Engineer: The target is a DUF4252 domain-containing protein from Flavobacterium: MKKLYFIVTLLFLSTATFAQSDAILNFRQVVKEIPNQFDNLKKDLLQDNTEKNYKLYSSKIEDMPISKTIISISPKDGHVYIVTFNVEQMDSMMLRIFGSISQQYINELNEMVKSGNYKGRDYNSNGESITELTDAKDQLVLQYISSSKEHVLIFYGALTK

The starting antibody Fv, numbered sequentially along each chain (H: heavy, L: light, target residues unprefixed), is: VH: EVQLQQSGPELVKPGASVKMSCKASGYTSTNYNSNWVKQSHGKSLEWIGRIDPSDGEIFYNQKFKGKATLTVDKSSRTAHMELRSLTSADSALYFCVRTYGRHYLPRDYWGQGTTVTVSS VL: DILLTQSPAILSVSPGERVSFSCRASQSKKPVIHWYQQRTNGSPRLVIKYSDWVASGIPSRFSGSGSGTDFTLSINSVESEDIADYYCQQYAVDGTTFGGGTKLEIK

In silico complex, binder last:
Amino acid sequence: MKKLYFIVTLLFLSTATFAQSDAILNFRQVVKEIPNQFDNLKKDLLQDNTEKNYKLYSSKIEDMPISKTIISISPKDGHVYIVTFNVEQMDSMMLRIFGSISQQYINELNEMVKSGNYKGRDYNSNGESITELTDAKDQLVLQYISSSKEHVLIFYGALTK
Amino acid sequence: EVQLQQSGPELVKPGASVKMSCKASGYTSTNYNSNWVKQSHGKSLEWIGRIDPSDGEIFYNQKFKGKATLTVDKSSRTAHMELRSLTSADSALYFCVRTYGRHYLPRDYWGQGTTVTVSS
Amino acid sequence: DILLTQSPAILSVSPGERVSFSCRASQSKKPVIHWYQQRTNGSPRLVIKYSDWVASGIPSRFSGSGSGTDFTLSINSVESEDIADYYCQQYAVDGTTFGGGTKLEIK
């Protein structure tokens, strides 16, 4: 019993560390692609409406089991990278892992604001908590939207390359 | 939680027009599109169109161009659909559906439906 | 536009049986498929999103799968409350397409 308990504890900690590392690397990779409007991350073309200039792509960055990614292109929003996390379908172990991941996302957002290149804003809307980052020109760069059902990371590509 | 309240049932004569409404209760942002869906007596679902309340951009199913007209009133958070030149084929249940379509997020809310009956 | 073809039109099963609903997309692109349940006199409600995520408030006996153009909704042990019509849906920026629906009946 004691040996099995320690083995399970070690496996849990190792899993949490691995998932957190991948999530942060992926986050930073997407941020790095903001100036390039995520062009190096686009994979499969899922939808194309040439008349209205809308496109949807999958991402080259592999999803975690708990996430789904869409890259959208539209005249109104430009190029947008969207990652959704299905929080309400997570069991207790996955919630602990995701809690660590979400805290690291918040830490990354805070570091981006501390760099002096971005401004942060927090507010609530429709039962959701929203954190937004804007650049020096007040252009939206990132949103983190959280609720008991889902968390959503939305990255906005630069308006011009 | 957001609730969509649709206007009541309509009994109309052929050739007339009908305008129905869909109002969101509670706080809502402009990040949602207002969609309309027709359900015929055979239970098939047909998307009619959607309108973005932020700028009034509209997409219509080609089948419903000329039949349906979509509008929104941002200040009252009310979407409207007008159906013109009604025939018996337009007798159906009409749903309003709000989707988080600007960012392709499947967060949809369905109204209760508005029944339209076209009879002589 | 993507045409969604659901089969069969009617599924009749006994309580406790596993049932599967089929949806085929007309294009080889990898569409994003959602599944809706509509009970008699009810509004449609989302049961599966992104092909394989169980939606809010939906029992774990529901599951989704699919790749390419072939998508499946499954209920691993049918209950009487599952009697409904089921629709697959593909959302597109320029429109939305529904499948023709599959009616689930209990013998």

Analyst: Every structure and binding change here comes from computational prediction, not measurement.

Engineer: How does H:Asp55→Trp + L:Trp53→Asn affect the favourability of binding?

Analyst: It is predicted to go down. In the parent, H:Asp55 forms a salt bridge with Lys76, while L:Trp53 in CDR-L2 spreads over Ile66, Ser67, Lys68, Thr84, Phe85 and Asn86. The mutant has no reliable pose. Asparagine probably covers that patch poorly, though either mutation could be responsible.

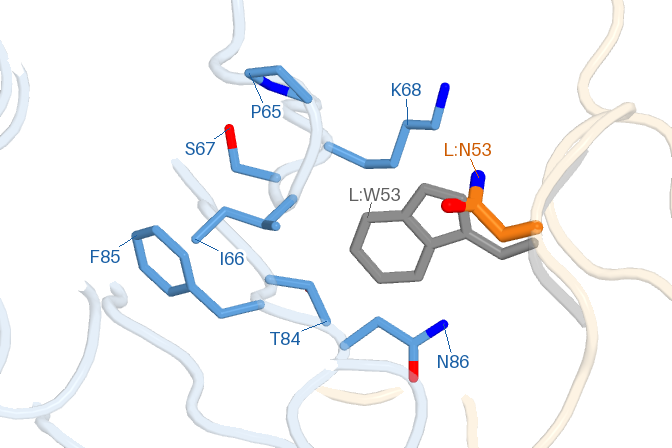
L:Trp53→Asn near Ile66, Lys68 and Asn86, with the old side chain gray, the new one orange and target residues blue. Only one of the repeated predictions is pictured each time, with dashes for its possible hydrogen bonds; the description keeps to bonds found in a majority of the models.

Engineer: Will H:Thr28→Ser + L:Tyr50→Gln bind worse?

Analyst: Yes, worse, by prediction. H:Thr28 in CDR-H1 only grazes Asn126, whereas L:Tyr50 in CDR-L2 rests against Lys68. Losing a ring against the lysine's hydrocarbon stem seems the likelier cost, but the mutations come together and the new contacts are uncertain.

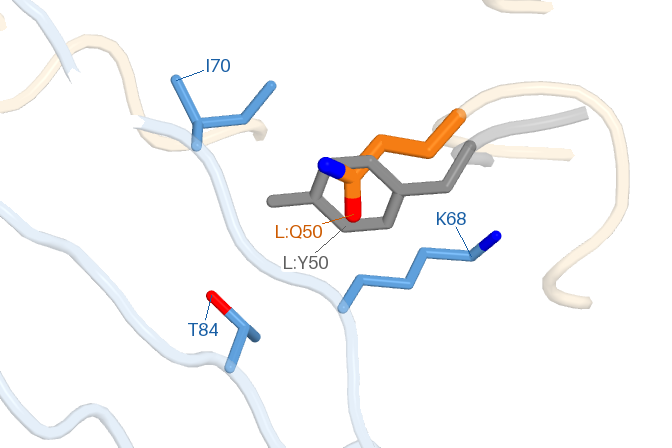
L:Tyr50→Gln beside Lys68, Ile70 and Thr84.

Engineer: Does L:Lys30→Pro + L:Ala92→Asp make a better or a worse binder?

Analyst: A better predicted binder, which becomes the parent. In CDR-L1, L:Lys30's salt bridge with Asp44 gives way to a proline brushing Leu45 through Asp48. In CDR-L3, L:Ala92 hardly reaches Gln47, but aspartate packs against Asn49 and hydrogen-bonds to it. Elsewhere, L:Val93 meets Lys52 as H:Phe59 leaves it, and H:His103 loses Tyr156. The new hydrogen bond plausibly helps, although this pair cannot assign credit.

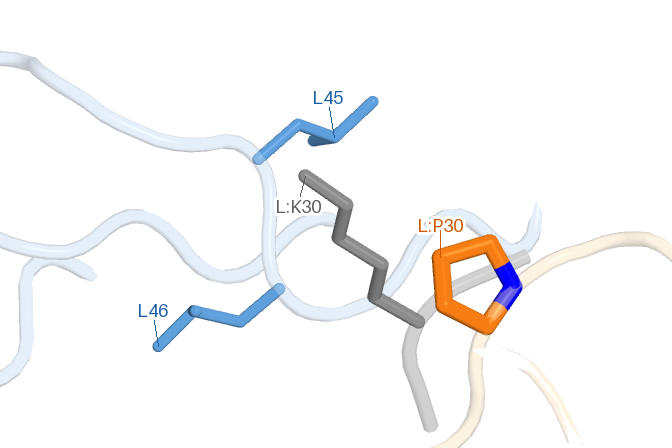
L:Lys30→Pro beside Leu45 and Leu46.

Engineer: Identify the impact of L:Ala55→Asn on binding strength.

Analyst: Computed strength is about the same, and the parent stays. Both side chains at this CDR-L2 position merely skim Asn86 and Gln89, so the added amide apparently finds no useful partner.

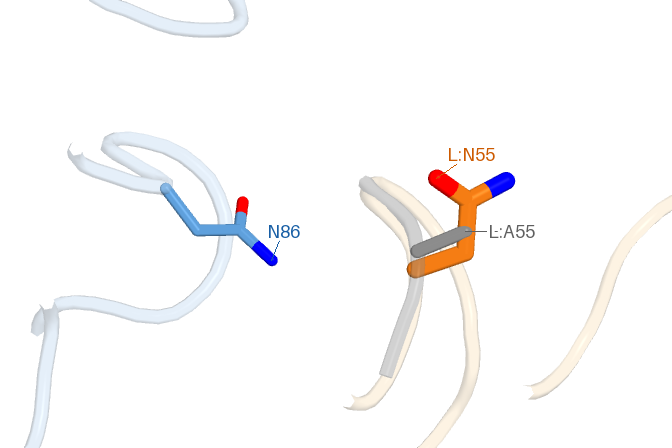
L:Ala55→Asn next to Asn86.

Engineer: With H:Gly26→Arg + H:Leu105→Asn, does the binder become less sticky?

Analyst: Yes, it is modelled as less sticky. H:Gly26 in CDR-H1 has only a glancing contact with Asn126, while H:Leu105 in CDR-H3 sits against Val152. The mutant cannot be placed confidently. A polar amide probably suits that hydrophobic spot poorly, though replacing the flexible glycine may also matter.

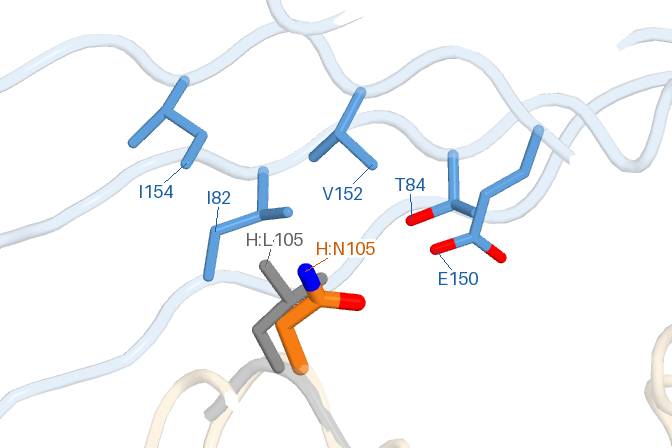
H:Leu105→Asn among Ile82, Val152 and Ile154.

Engineer: Does H:Arg107→Tyr strengthen or weaken the complex?

Analyst: It greatly weakens the predicted complex. This CDR-H3 arginine bridges both Glu128 and Glu150 and lies against the latter. Tyrosine's placement is unresolved, but a neutral ring cannot replace those salt bridges, suggesting that this acidic pair needs a positive partner.

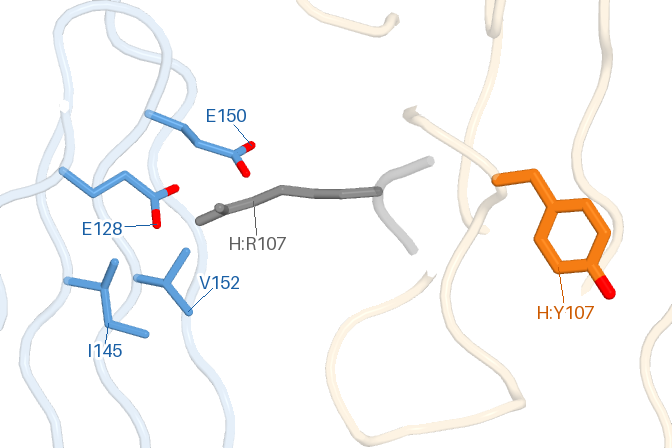
H:Arg107→Tyr near Glu128 and Glu150.

Engineer: What happens to the favourability of binding with H:Tyr104→Ser + L:Val32→Ile?

Analyst: It is expected to fall sharply. H:Tyr104 in CDR-H3 contacts Ser72 and Ile82, and L:Val32 in CDR-L1 nestles against Leu46, Gln47 and Leu56. No dependable pose emerges. Serine may leave a gap, or isoleucine may crowd a snug site; the effects cannot be separated.

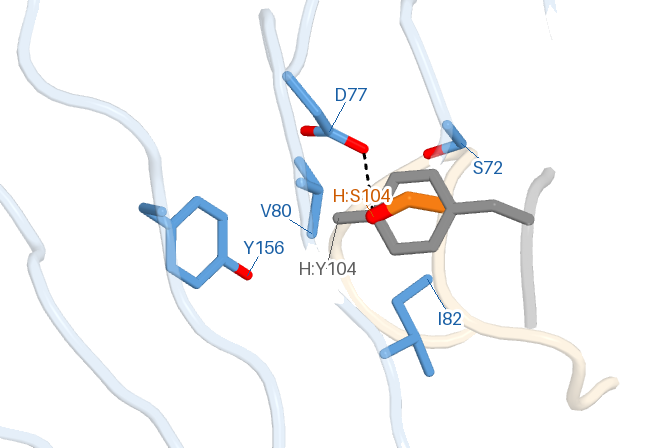
H:Tyr104→Ser near Ser72, Val80 and Ile82.

Engineer: Is L:Val32→Asn alone going to bind worse?

Analyst: Yes, far worse in the prediction, with no trustworthy geometry. Asparagine is close to valine in size but polar, so it probably makes a poor neighbour for Leu46 and Leu56. Both mutants at this position are consistent with a preference for a compact hydrophobic side chain.

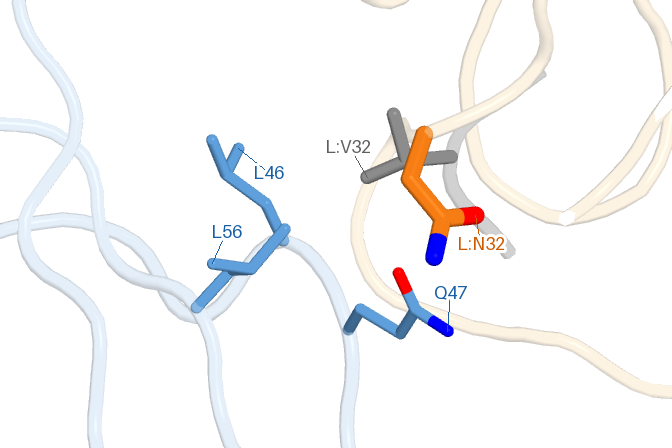
L:Val32→Asn beside Leu46, Gln47 and Leu56.

Engineer: Is the binder better or worse with L:Asp92→Asn?

Analyst: It is predicted to be much worse. The parent's aspartate touches and hydrogen-bonds to Asn49, while the mutant's contacts are uncertain. Asparagine has a similar shape and could also hydrogen-bond, so that contact alone does not explain the drop. The negative charge appears to matter.

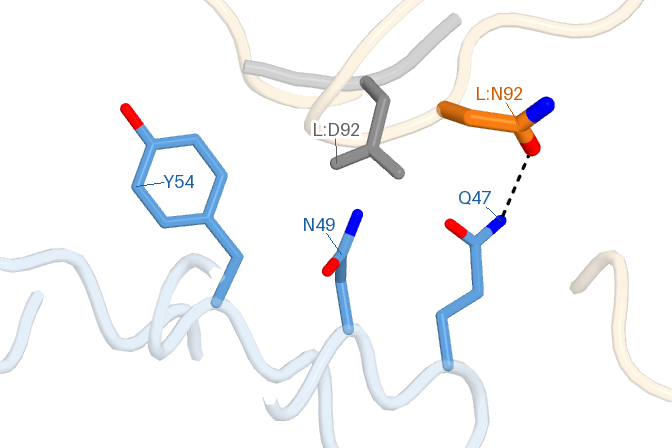
L:Asp92→Asn near Gln47, Asn49 and Tyr54.

Engineer: What is the impact of L:Ser56→His on binding strength?

Analyst: Modelled strength decreases steeply. This CDR-L2 serine hydrogen-bonds to Asn86. A bulkier imidazole may not fit where the small hydroxyl does, although there is no reliable mutant pose to confirm that.

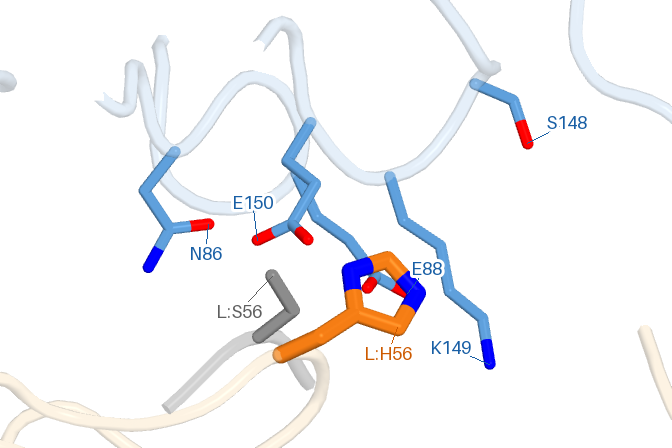
L:Ser56→His near Asn86, Glu88 and Lys149.

Engineer: Does H:Asp55→Arg make the binder less sticky?

Analyst: Yes, far less sticky by prediction, and its placement becomes uncertain. The mutation reverses the charge of a CDR-H2 residue paired with Lys76. Repulsion from that lysine, perhaps with added bulk, is the likely problem.

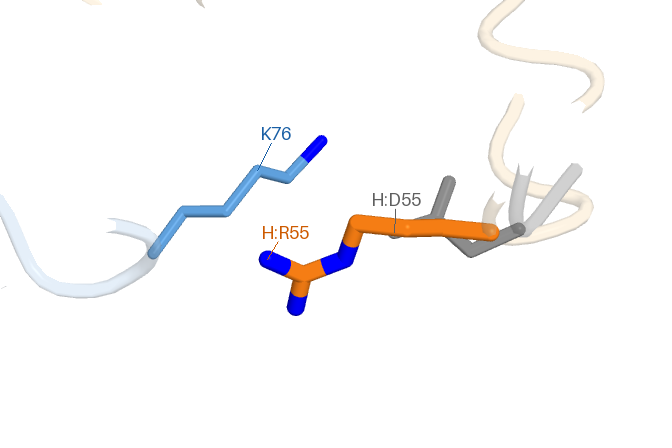
H:Asp55→Arg next to Lys76.

Engineer: Does L:Pro31→Val strengthen or weaken the complex?

Analyst: It greatly strengthens the modelled complex and is carried forward. Locally, little explains this: the CDR-L1 proline grazes Leu46, and valine only grazes Leu46 and Gln47. Elsewhere, L:Lys29 gains packing against Asp48, H:Tyr27 a backbone hydrogen bond with Ser125, and H:Tyr100 a hydrogen bond to Gln143. Removing proline's backbone constraint may let the whole interface settle differently.

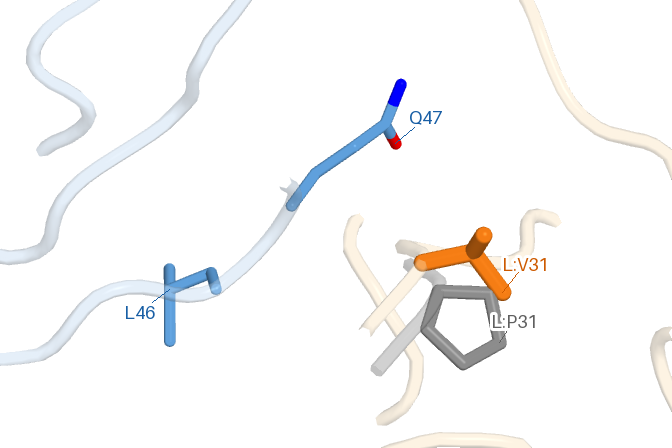
L:Pro31→Val beside Leu46 and Gln47.

Engineer: How does the favourability of binding respond to H:Tyr104→Met + L:Trp53→Leu?

Analyst: Predicted favourability goes down. In this parent H:Tyr104 lies against the target's Tyr54, and methionine keeps that contact. L:Trp53 covers Ser67, Lys68, Thr84 and Asn86, but leucine reaches only Lys68 and Thr84. H:Arg107 also loses its packing against Glu150. The smaller CDR-L2 footprint is a plausible cause, though not an isolated one.

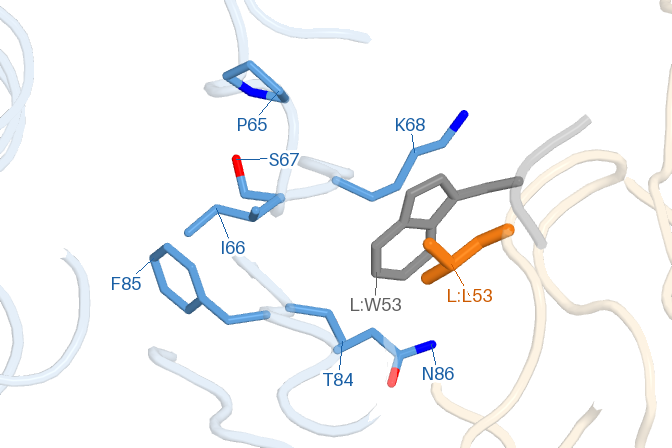
L:Trp53→Leu near Ser67, Lys68, Thr84 and Asn86.

Engineer: Will H:Asp52→Pro + L:Tyr91→Asn bind worse?

Analyst: No, it is expected to bind about equally, so the parent stays. L:Asn91 in CDR-L3 keeps the backbone hydrogen bond to Gln47, which needs no ring. In CDR-H2, proline abandons the salt bridge with Lys76, and H:Asp55 loses its own. H:His103 stops packing against Asp77, as does H:Arg107 against Glu150. New contacts may compensate: H:Asp108 bridges to Lys149, H:Tyr109 meets Glu128, and L:Trp53 reaches Phe85.

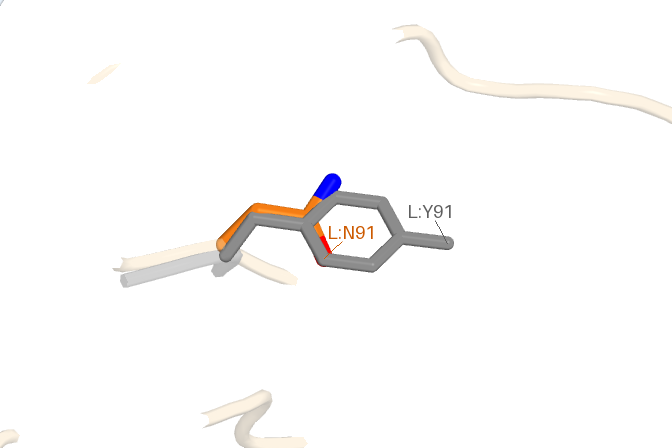
L:Tyr91→Asn, with no target residue near enough to be drawn.

Engineer: Does H:Tyr32→His + L:Trp53→Lys give a better or a worse binder?

Analyst: A far worse one, as computed, without a dependable pose. H:Tyr32 in CDR-H1 hydrogen-bonds to Glu128, which the shorter histidine may not reach. Lysine replaces L:Trp53's broad ring with a positive charge near Lys68. Either or both could account for the loss.

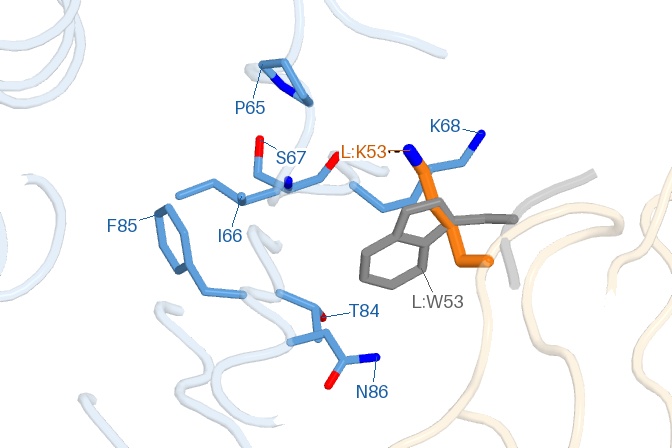
L:Trp53→Lys near Ser67, Lys68, Thr84 and Asn86.

Engineer: Identify the impact of L:Trp53→Phe + L:Val54→Leu on binding strength.

Analyst: Predicted strength increases, and both CDR-L2 mutations are kept. Phenylalanine retains Ser67, Lys68, Thr84 and Asn86 and adds Ile66. Leucine preserves the backbone hydrogen bond to Asn86 and also leans on Gln89. L:Tyr91 gains contact with the target's Tyr54, while H:Tyr27 loses its bond with Ser125. A flat ring and a longer neighbour seem to suit these strands, though their separate contributions are unknown.

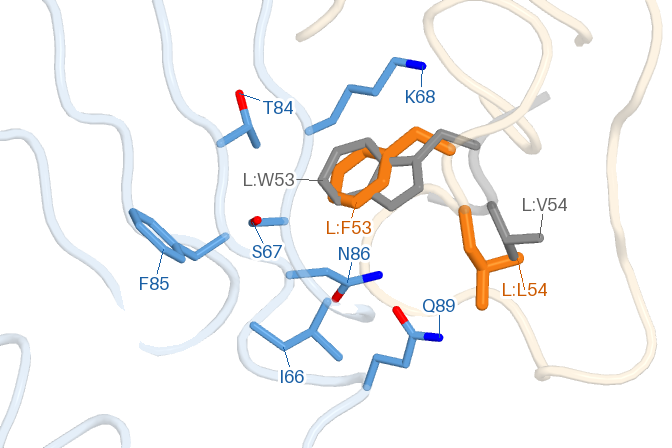
L:Trp53→Phe + L:Val54→Leu near Ile66, Lys68, Asn86 and Gln89.

Engineer: Which design comes out best overall?

Analyst: The one carrying L:Lys30→Pro + L:Pro31→Val + L:Trp53→Phe + L:Val54→Leu + L:Ala92→Asp, predicted to bind far better than the start: VH: EVQLQQSGPELVKPGASVKMSCKASGYTSTNYNSNWVKQSHGKSLEWIGRIDPSDGEIFYNQKFKGKATLTVDKSSRTAHMELRSLTSADSALYFCVRTYGRHYLPRDYWGQGTTVTVSS VL: DILLTQSPAILSVSPGERVSFSCRASQSKPVVIHWYQQRTNGSPRLVIKYSDFLASGIPSRFSGSGSGTDFTLSINSVESEDIADYYCQQYDVDGTTFGGGTKLEIK

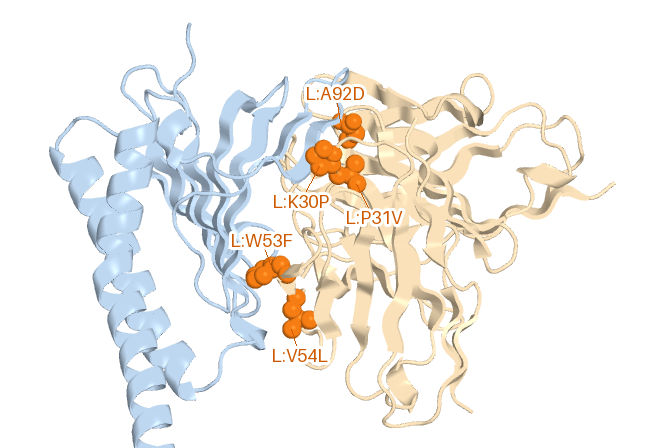
The whole final complex, with the target pale blue, the binder pale orange and side chains that differ from the start as orange spheres.

Engineer: What does this target want from a binder?

Analyst: The predictions favour matched charges around well-fitted hydrophobic contacts. Single mutations support a positive H:Arg107 for Glu128 and Glu150, a compact nonpolar L:Val32 against Leu46 and Leu56, and a negative L:Asp92 beside Asn49, which also bridges to Lys52 in the final design. They favour valine over proline at L:31, and a small polar L:Ser56, whose final partners are Glu88 and Lys149.

Paired mutations suggest, less firmly, an aromatic ring at L:53 across Lys68 and Thr84, supported by L:Tyr50 and L:Leu54, and large hydrophobic or aromatic side chains at H:104 and H:105.

The predictions argue against polar replacements on the hydrophobic patches, bulk at L:56, neutralising H:107 or L:92, and a positive charge at H:55 facing Lys76, even though salt bridges to that lysine appear dispensable when other contacts form.